Nanobody edits against a Nocardia Sel1 repeat protein

This site on a Sel1 repeat family protein from Nocardia mixes exposed hydrophobic side chains with acidic and basic ones. A binder has to cover the greasy surface while finding partners for the polar groups it buries. The effect of each change on binding, like every structure here, is computed rather than measured.

Target sequence, possibly a single domain: MAGTGEANRPLAERYPGTEPVGWRGVTVHPMYSQRLGAEPTVVRLSLRAAAPPSGLLGLGIGLSVIDGYVMLRGSRLPGVDVWSDALAEGIDLRLSGTGPAAAYTLTPVWMTAAGAVESWTGNYGLVIERGTGATMVLRCSTGVGEPDFGELVVAVTATVDAAGDQDRFRSALYHLGVEAHTRGDLDQARRLWRQAADLGHAGAAYDLGVVGYRTHEFDEVQRWWRMAAEQGDSRAMAGLAEVLERRGDSEAARRWRAQAQDG

Starting nanobody: EVQLQASGGGLVQPGGSLRLSCAASGITLSEYMMSWYRQAPGKQREVVATITARGSPLYQDSVEGRFTISRDMAKNTVYLQMNSLKPEDTAVYFCNARDSFLAEVQYWGQGTQVTVSS

Modelled complex:
């Protein structure tokens, strides 16, 4: 067996910073990186194939946002993990940059039999390929065992959300949530409305606040109604003012109440 | 204020059955990966069974076919039906809830003892 110290090291130890390395004639990256522009970007992740090493209890993609955030459940987060069951159905994530160096990264993550979530170790890496149209295909190796870029294959499509180009999609999610609510399936209604709201749908955010208010989930209500109010929903402005008053922030409540009347 | 309350442990003979329950409050099961872990004396805690936020079960090899994880969305409760119990299943069993998007956000219930002895 022809092994030098370099050839025997795990891929994670071979990347020069964030740059790729060569492995058996292919270029292997430690992460997939893309810049974020001035407008929000909707990134769709979907599963093409999964063949994990034995013994893993989870397999997925870790998303991180540099100088920016991803929207999840009304919160601005620096990153999320998307596991194979969500990837299998496909998921849309709305990202926003806050500065000129804003970017997002994707890397494989996995869960060991001990329940630990791991990344950036062992023979992990990605082979990046162009798919059909604007789709990119990430062939990922976990850090478990020998490199195998068939262990997780994910399609990535990014679309700039300029001036409501995504309006039809988020409206469809909202209306499916309304239909679920009408038939009494509140859990499904909340899931669909959360997706729509995270993609920028003000009406869905308002309705989530109404439901949360009825169940006394006031932390969530404040986040959802602030999101809707910042998008100009005057009902949410009035509701947000009420919640802020109850929580002792009378100055902010007055400001939102005045804005609800002017709008 | 997330609380996971595990119950249903006990002493049982080899070949017997037990059903563990994990009643959750402060979370919605459709947004969490729910797992049963176990820890035998002197051993590392290990995942026994998991049910994903979408309802898909996964099992450790040594319990597949004998244990069944399930959930009741109306009661916000996760169950572990343990059949054909063996002495090596003896452990403290723990319920865990892990956020389906924020892997570092997790909650643990107190343990419930399962003892399988002849």
């Amino acid at each position: 067996m022809a092994g030098t110290g370099e050839a025997n090291r795990p891929l994670a130890e071979r990347y020069p910073g964030t740059e790729p390395v060569g492995w058996r004639g292919v270029t292997v990256h430690p992460m997939y990186s893309q810049r974020l522009g001035a407008e929000p970007t909707v990134v769709r992740l979907s599963l093409r194939a999964a063949a994990p090493p034995s013994g893993l209890l989870g397999l997925g993609i870790g998303l991180s946002v540099i100088d920016g955030y991803v929207m999840l459940r009304g919160s601005r987060l620096p990153g999320v993990d998307v596991w194979s069951d969500a990837l299998a159905e496909g998921i849309d994530l709305r990202l926003s940059g806050t500065g000129p160096a804003a970017a997002y990264t994707l890397t494989p993550v996995w869960m060991t039999a001990a329940g630990a979530v791991e990344s950036w170790t062992g023979n992990y890496g990605l082979v990046i390929e162009r798919g059909t149209g604007a789709t990119m295909v990430l062939r990922c190796s976990t850090g478990v065992g020998e490199p195998d870029f068939g262990e997780l294959v994910v399609a990535v499509t990014a679309t700039v959300d300029a001036a409501g180009d995504q309006d039809r999609f988020r409206s469809a999610l909202y209306h499916l949530g309304v239909e679920a609510h009408t038939r009494g399936d509140l859990d499904q209604a909340r899931r669909l409305w959360r997706q729509a709201a995270d993609l920028g749908h003000a009406g869905a955010a308002y309705d989530l606040g109404v439901v949360g208010y009825r169940t006394h989930e006031f932390d969530e209500v404040q986040r959802w109604w602030r999101m809707a109010a910042e998008q100009g929903d005057s009902r949410a402005m009035a509701g947000l003012a009420e919640v802020l008053e109850r929580r002792g922030d009378s100055e902010a409540a007055r400001r939102w109440r005045a804005q609800a009347q002017d709008g | 204020e997330v609380q996971l309350q595990a119950s249903g442990g006990g002493l049982v003979q080899p070949g017997g059955s037990l059903r563990l329950s994990c009643a959750a409050s402060g979370i919605t099961l459709s947004e969490y990966m729910m797992s049963w872990y176990r820890q035998a004396p002197g051993k590392q805690r290990e995942v026994v069974a998991t049910i994903t936020a979408r309802g898909s079960p996964l099992y450790q090899d040594s319990v597949e076919g004998r244990f069944t994880i399930s959930r009741d969305m109306a009661k916000n409760t996760v169950y572990l039906q343990m059949n054909s119990l063996k002495p090596e299943d003896t452990a403290v069993y723990f319920c865990n809830a892990r956020d389906s998007f924020l892997a570092e956000v997790q909650y643990w219930g107190q343990g419930t003892q399962v003892t399988v002895s002849s």

Numbering is sequential along each chain, not by an antibody scheme. Each candidate is made from and compared with the template, the best design so far.

The first candidate makes S30Q in CDR1, where serine grazes target Arg191, and T52R in CDR2, where threonine hydrogen-bonds to target Asp85. Predicted binding is much weaker, and no reliable pose emerges. Arginine could complement Asp85 but may be too long here, although the edits cannot be separated.

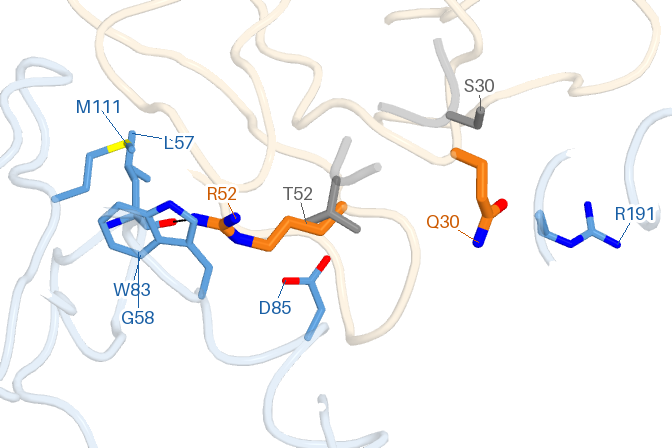
T52R and S30Q near target Asp85 and Arg191, with old side chains gray, new ones orange and target residues blue. These views use one predicted model apiece and draw its polar contacts as dashes; the text counts only contacts that most of the models share.

The next combines T28Y, R54T, L58F and D99G. Thr28 skims target Asp187, Leu58 rests on target Leu57, and Arg54 and Asp99 (in CDR3) form salt bridges with target Glu89 and Arg73, respectively. Computed binding goes down sharply. The placement is uncertain, but losing both charge pairs is a plausible cause.

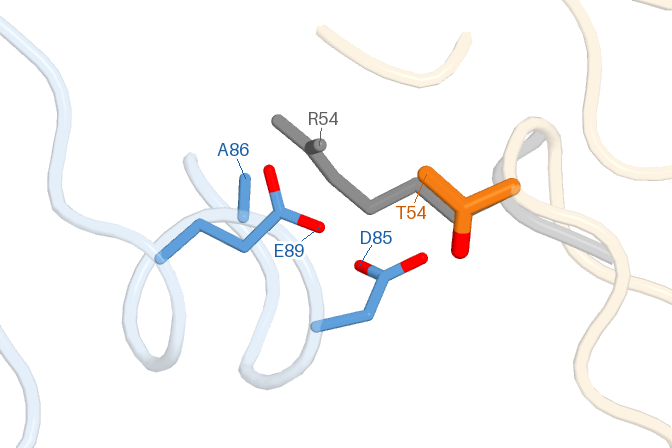
R54T, laid onto the template's pose, beside target Asp85, Ala86 and Glu89.

R54H and L102Y alter the arginine paired with target Glu89 and a CDR3 leucine lying against target Leu72 and Leu77. This candidate is expected to be a much weaker binder, with no dependable pose. Histidine is shorter than arginine and mostly neutral, so it probably cannot replace the salt bridge; tyrosine's bulk may also matter.

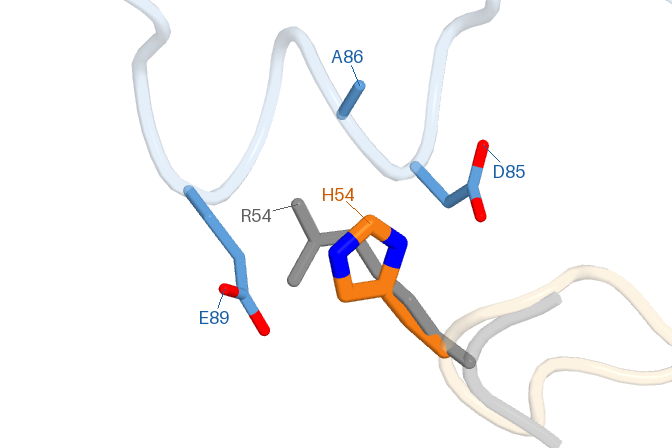
R54H beside target Asp85, Ala86 and Glu89.

A103S changes a CDR3 alanine that touches target Val117. Predicted binding is much stronger, and this becomes the template. Serine keeps that contact and adds a hydrogen bond to target Asp81, while the binder's Arg54 now also touches target Ala86. The likely benefit is a hydroxyl that satisfies a nearby carboxylate with little added bulk.

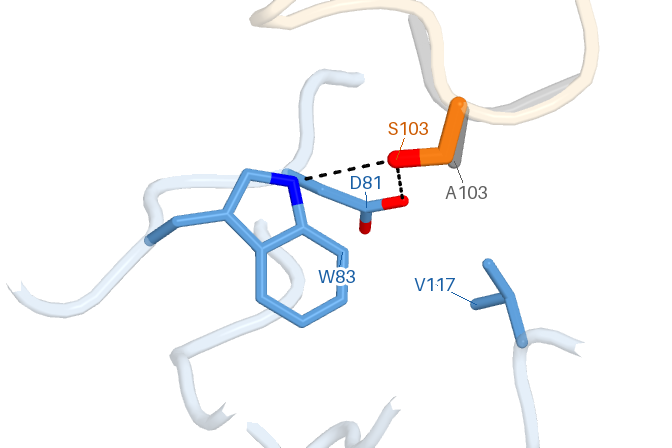
A103S among target Asp81, Trp83 and Val117.

R54W, F101W, L102E and S103G come together. Arg54, Leu102 and Ser103 meet target Glu89, Leu77 and Asp81, respectively, while Phe101 sits against a hydrophobic patch including target Leu72, Val80 and Ile91. Computed binding falls steeply, leaving no trustworthy pose. Lost polar partners, a larger ring and a charge beside leucine could each contribute.

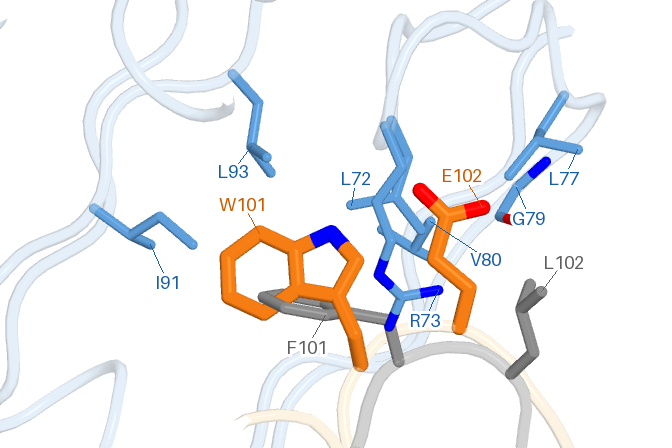
F101W and L102E, laid onto the template's pose, near target Leu72, Leu77, Val80 and Ile91.

Another candidate carries E31Q, R54K, L58V and S100V. Glu31 pairs with target Arg73 and Arg194, Arg54 with target Glu89; Leu58 covers target Leu57, and Ser100 lies loosely by target Arg73, Asp81 and Trp83. Predicted binding is weaker. Gln31 loses the salt bridges, Lys54 keeps its own but leaves target Ala86, and Val58 hardly reaches Leu57. These losses apparently outweigh a new hydrogen bond from the Val100 backbone to target Trp83.

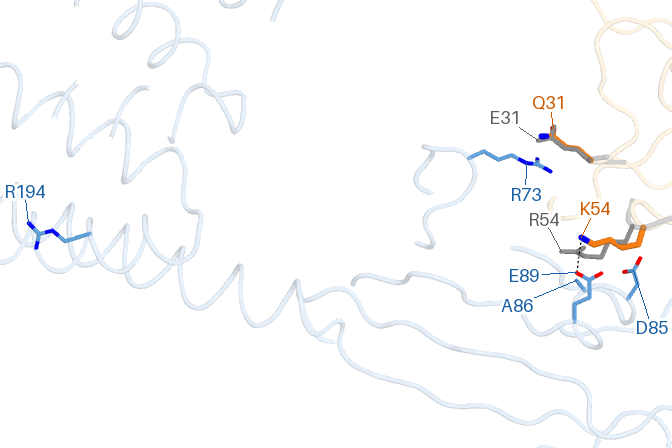
R54K and E31Q with target Arg73, Asp85, Glu89 and Arg194.

L58I, D99P, S100A and S103A replace the binder's contacts with target Leu57 and Arg73, the lightly engaged Ser100, and the hydroxyl bonded to target Asp81. A much weaker binder is expected, and its pose is unresolved. Undoing the useful serine probably costs something, and proline both removes a charge and constrains the loop.

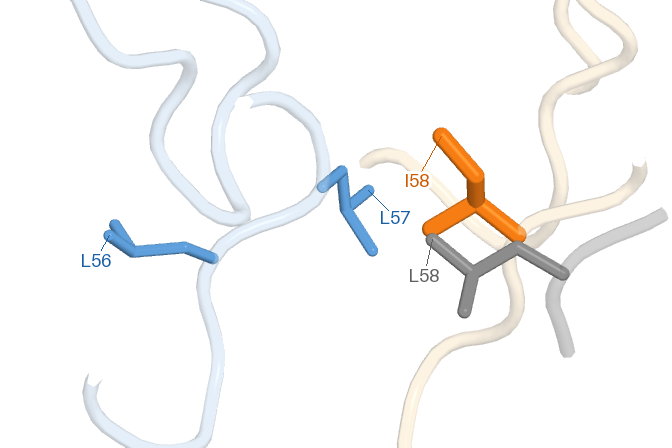
L58I beside target Leu56 and Leu57.

T50R and L102Q edit a CDR2 threonine at the edge of target Leu57 and the leucine against target Leu77. Computed binding goes up, and both edits enter the template. Arg50 lies along Leu57 and hydrogen-bonds to its backbone, and Gln102 touches target Leu72 as well as Leu77, though framework Val47 loses some contact with target Ala113. Either edit could supply the gain; glutamine's methylenes may cover the leucines without imposing a charge.

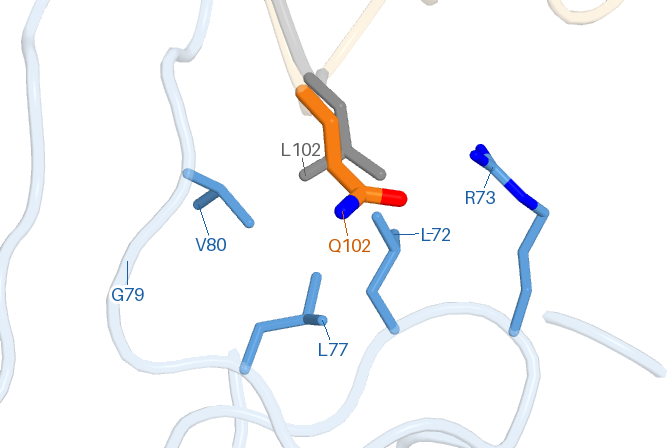
L102Q near target Leu72, Arg73, Leu77 and Val80.

The next candidate makes R50T, T52H, S56T and F101Y. Arg50 bonds to the target's Leu57 backbone, Thr52 to its Asp85, and Phe101 occupies its hydrophobic patch; Ser56 has no consistent partner. Predicted binding is stronger, making this the template. His52 takes over the bond to Leu57 and rests against target Trp83 and Asp85, while Thr50 touches target Met111. Tyr101 keeps most of phenylalanine's contacts, and Thr56 just brushes Asp85. The binder's Met33, Tyr37 and Val47 also gain contact. Histidine's combination of ring and hydrogen bond is a plausible explanation, but no edit is isolated.

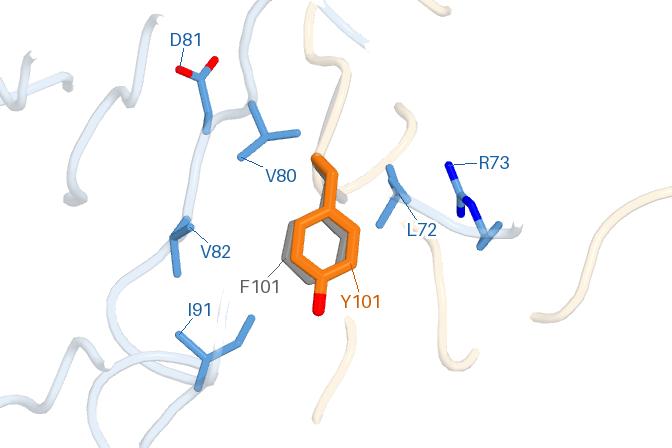
F101Y among target Leu72, Val80, Asp81 and Ile91.

H52S, R54D, L58I and D99N change that histidine, the leucine on target Leu57, and the salt-bridge partners of target Glu89 and Arg73. Computed binding drops heavily, and no convincing pose is found. Among several possible causes, Asp54 would bring negative charge toward the target's acidic helix.

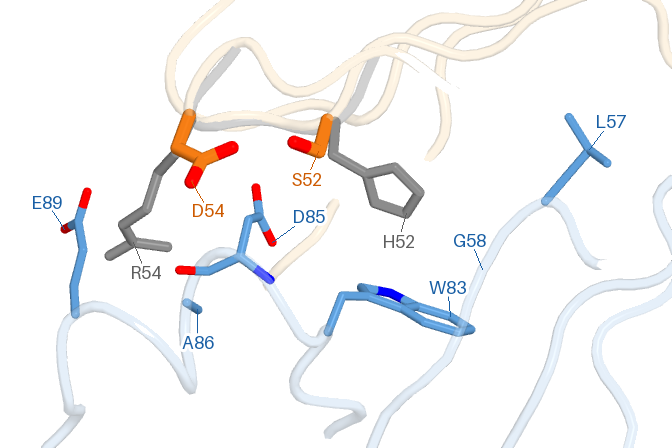
R54D and H52S, laid onto the template's pose, near target Leu57, Trp83, Asp85 and Glu89.

R98Y replaces a CDR3 arginine that hydrogen-bonds to the backbone of target Gly115 and touches target Val117. With this edit alone, predicted binding is much weaker. No pose is dependable, but a rigid ring probably cannot reproduce arginine's reach to the backbone carbonyl.

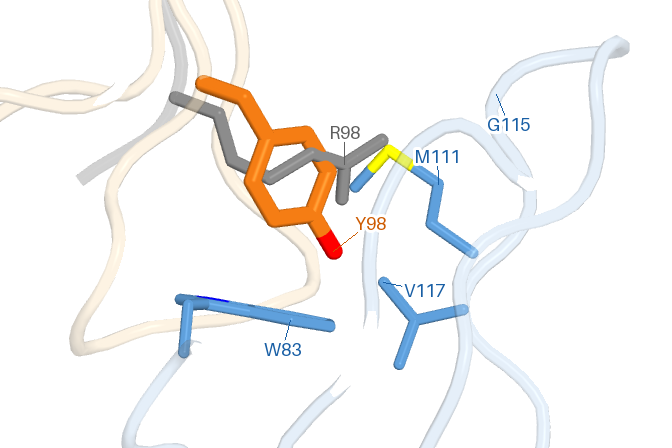
R98Y near target Met111, Gly115 and Val117.

Y101D changes the ring against target Leu72, Val80 and Ile91, at a position that also bonds backbone to backbone with target Asp81. The candidate is expected to be a far weaker binder, and cannot be placed reliably. Aspartate would leave the patch uncovered and put a poorly solvated charge beside it.

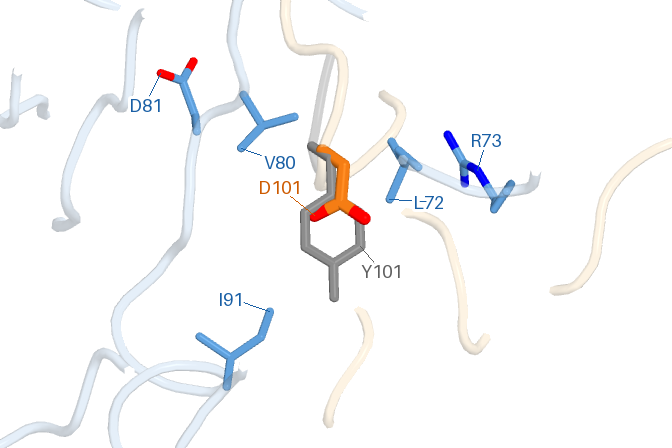
Y101D, laid onto the template's pose, near target Leu72, Val80, Asp81 and Ile91.

H52W and D99Y replace the histidine between target Leu57, Trp83 and Asp85 and the aspartate paired with target Arg73. Computed binding goes far down. Trp52 keeps the backbone hydrogen bond and spreads onto target Leu57 and Gly58, whereas Tyr99 only skims target Leu72 and Arg73. The binder's Arg98 shifts from target Val117 to Met111. The lost salt bridge is the likelier cause, though tryptophan may also crowd the site.

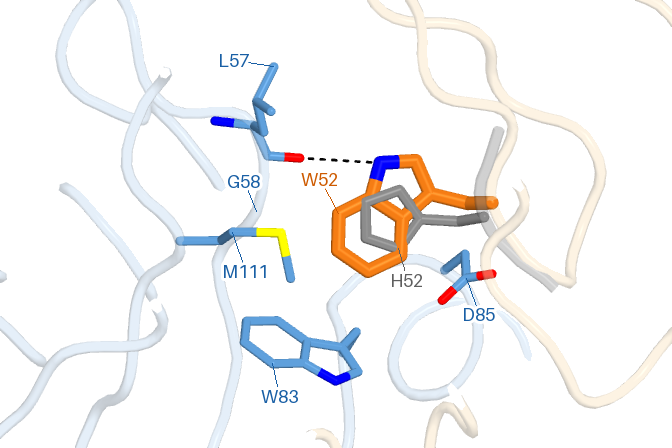
H52W among target Leu57, Gly58, Trp83 and Asp85.

R54F, G55R, T56R and S103R alter the partner of target Glu89, small residues grazing target Asp85, and the serine bonded to target Asp81. Predicted binding is far weaker, with the pose undetermined. Extra positive charge near these acids apparently does not make up for lost contacts or added bulk.

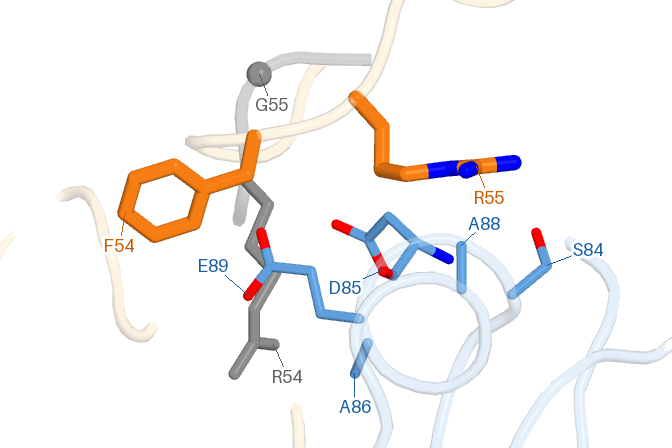
R54F and G55R, laid onto the template's pose, beside target Asp85, Ala86 and Glu89.

S35R, A53G, R54A and Y101W come next. Ser35 lightly touches target Met111, the Ala53 and Arg54 backbones bond to target Asp85, Arg54 pairs with target Glu89, and Tyr101 covers the hydrophobic patch. A much weaker binder is expected. Without a credible pose the cause is unclear, although the Glu89 salt bridge is again removed.

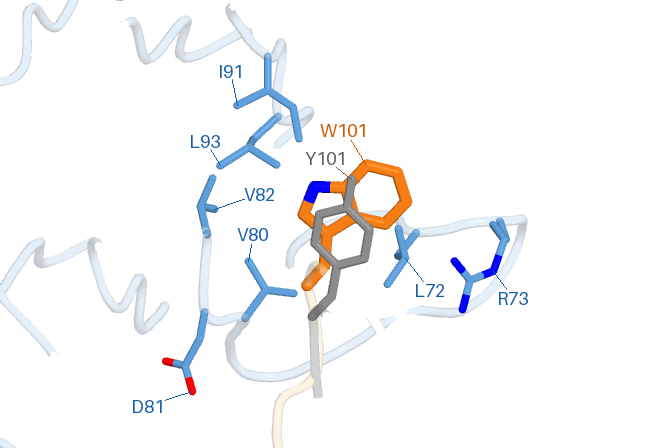
Y101W near target Leu72, Val80, Ile91 and Leu93.

A53I, L58Y, S100H and Y101R change residues whose backbones bond to target Asp85 (Ala53) and Trp83 (Ser100), along with those covering target Leu57 (Leu58) and the hydrophobic patch (Tyr101). Computed binding goes down greatly, and the nanobody adopts a different pose. Tyr58 meets target Ile66, Ala103 and Thr105, Ile53 has no stable partner, and His100 and Arg101 only graze target Pro78 and Leu77. Losing the ring at 101 may have helped dislodge it.

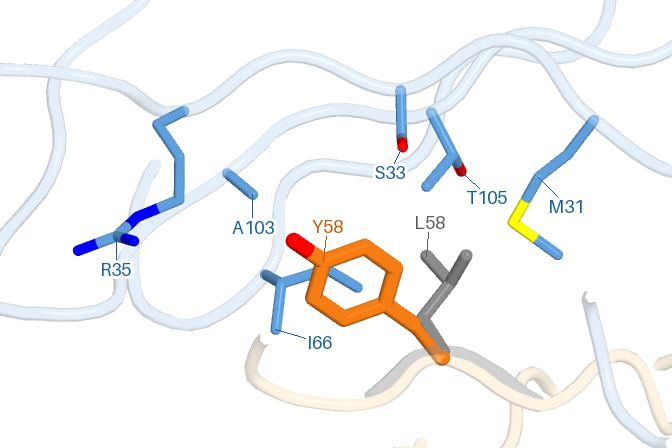
L58Y, with the old binder laid onto the new pose, near target Ile66, Ala103 and Thr105.

The best design overall is the template carrying T52H, S56T, F101Y, L102Q and A103S. Its modelled interface is confident, and its predicted binding is much stronger than the starting nanobody's.

Its sequence: EVQLQASGGGLVQPGGSLRLSCAASGITLSEYMMSWYRQAPGKQREVVATIHARGTPLYQDSVEGRFTISRDMAKNTVYLQMNSLKPEDTAVYFCNARDSYQSEVQYWGQGTQVTVSS

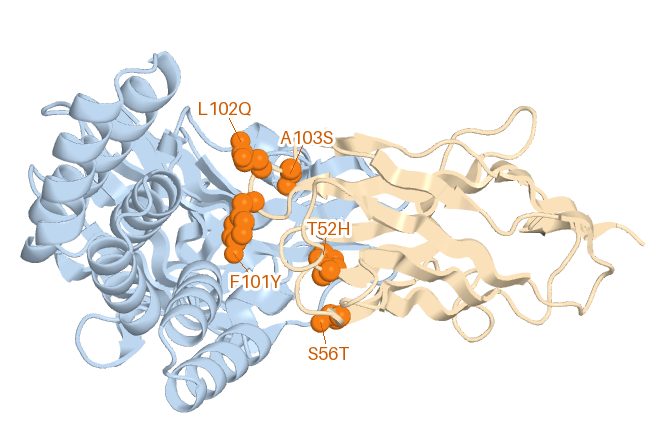
The final complex, with the target pale blue, the binder pale orange and side chains that differ from the start as orange spheres.

The predictions favor tyrosine or phenylalanine at binder position 101 over target Leu72, Val80 and Ile91, arginine at 98 reaching the target's Gly115 backbone, and serine at 103 bonding to target Asp81. Single edits support those positions. Combined edits suggest keeping Arg54 opposite target Glu89, Asp99 and Glu31 opposite target Arg73, Leu58 on target Leu57, His52 beside target Trp83, and neutral Gln102 on target Leu77. The predictions disfavor charge at 101, an aromatic ring at 98 and removal of the salt bridges. Adding bulk or positive charge merely because a suitable target residue lies nearby is not expected to be enough.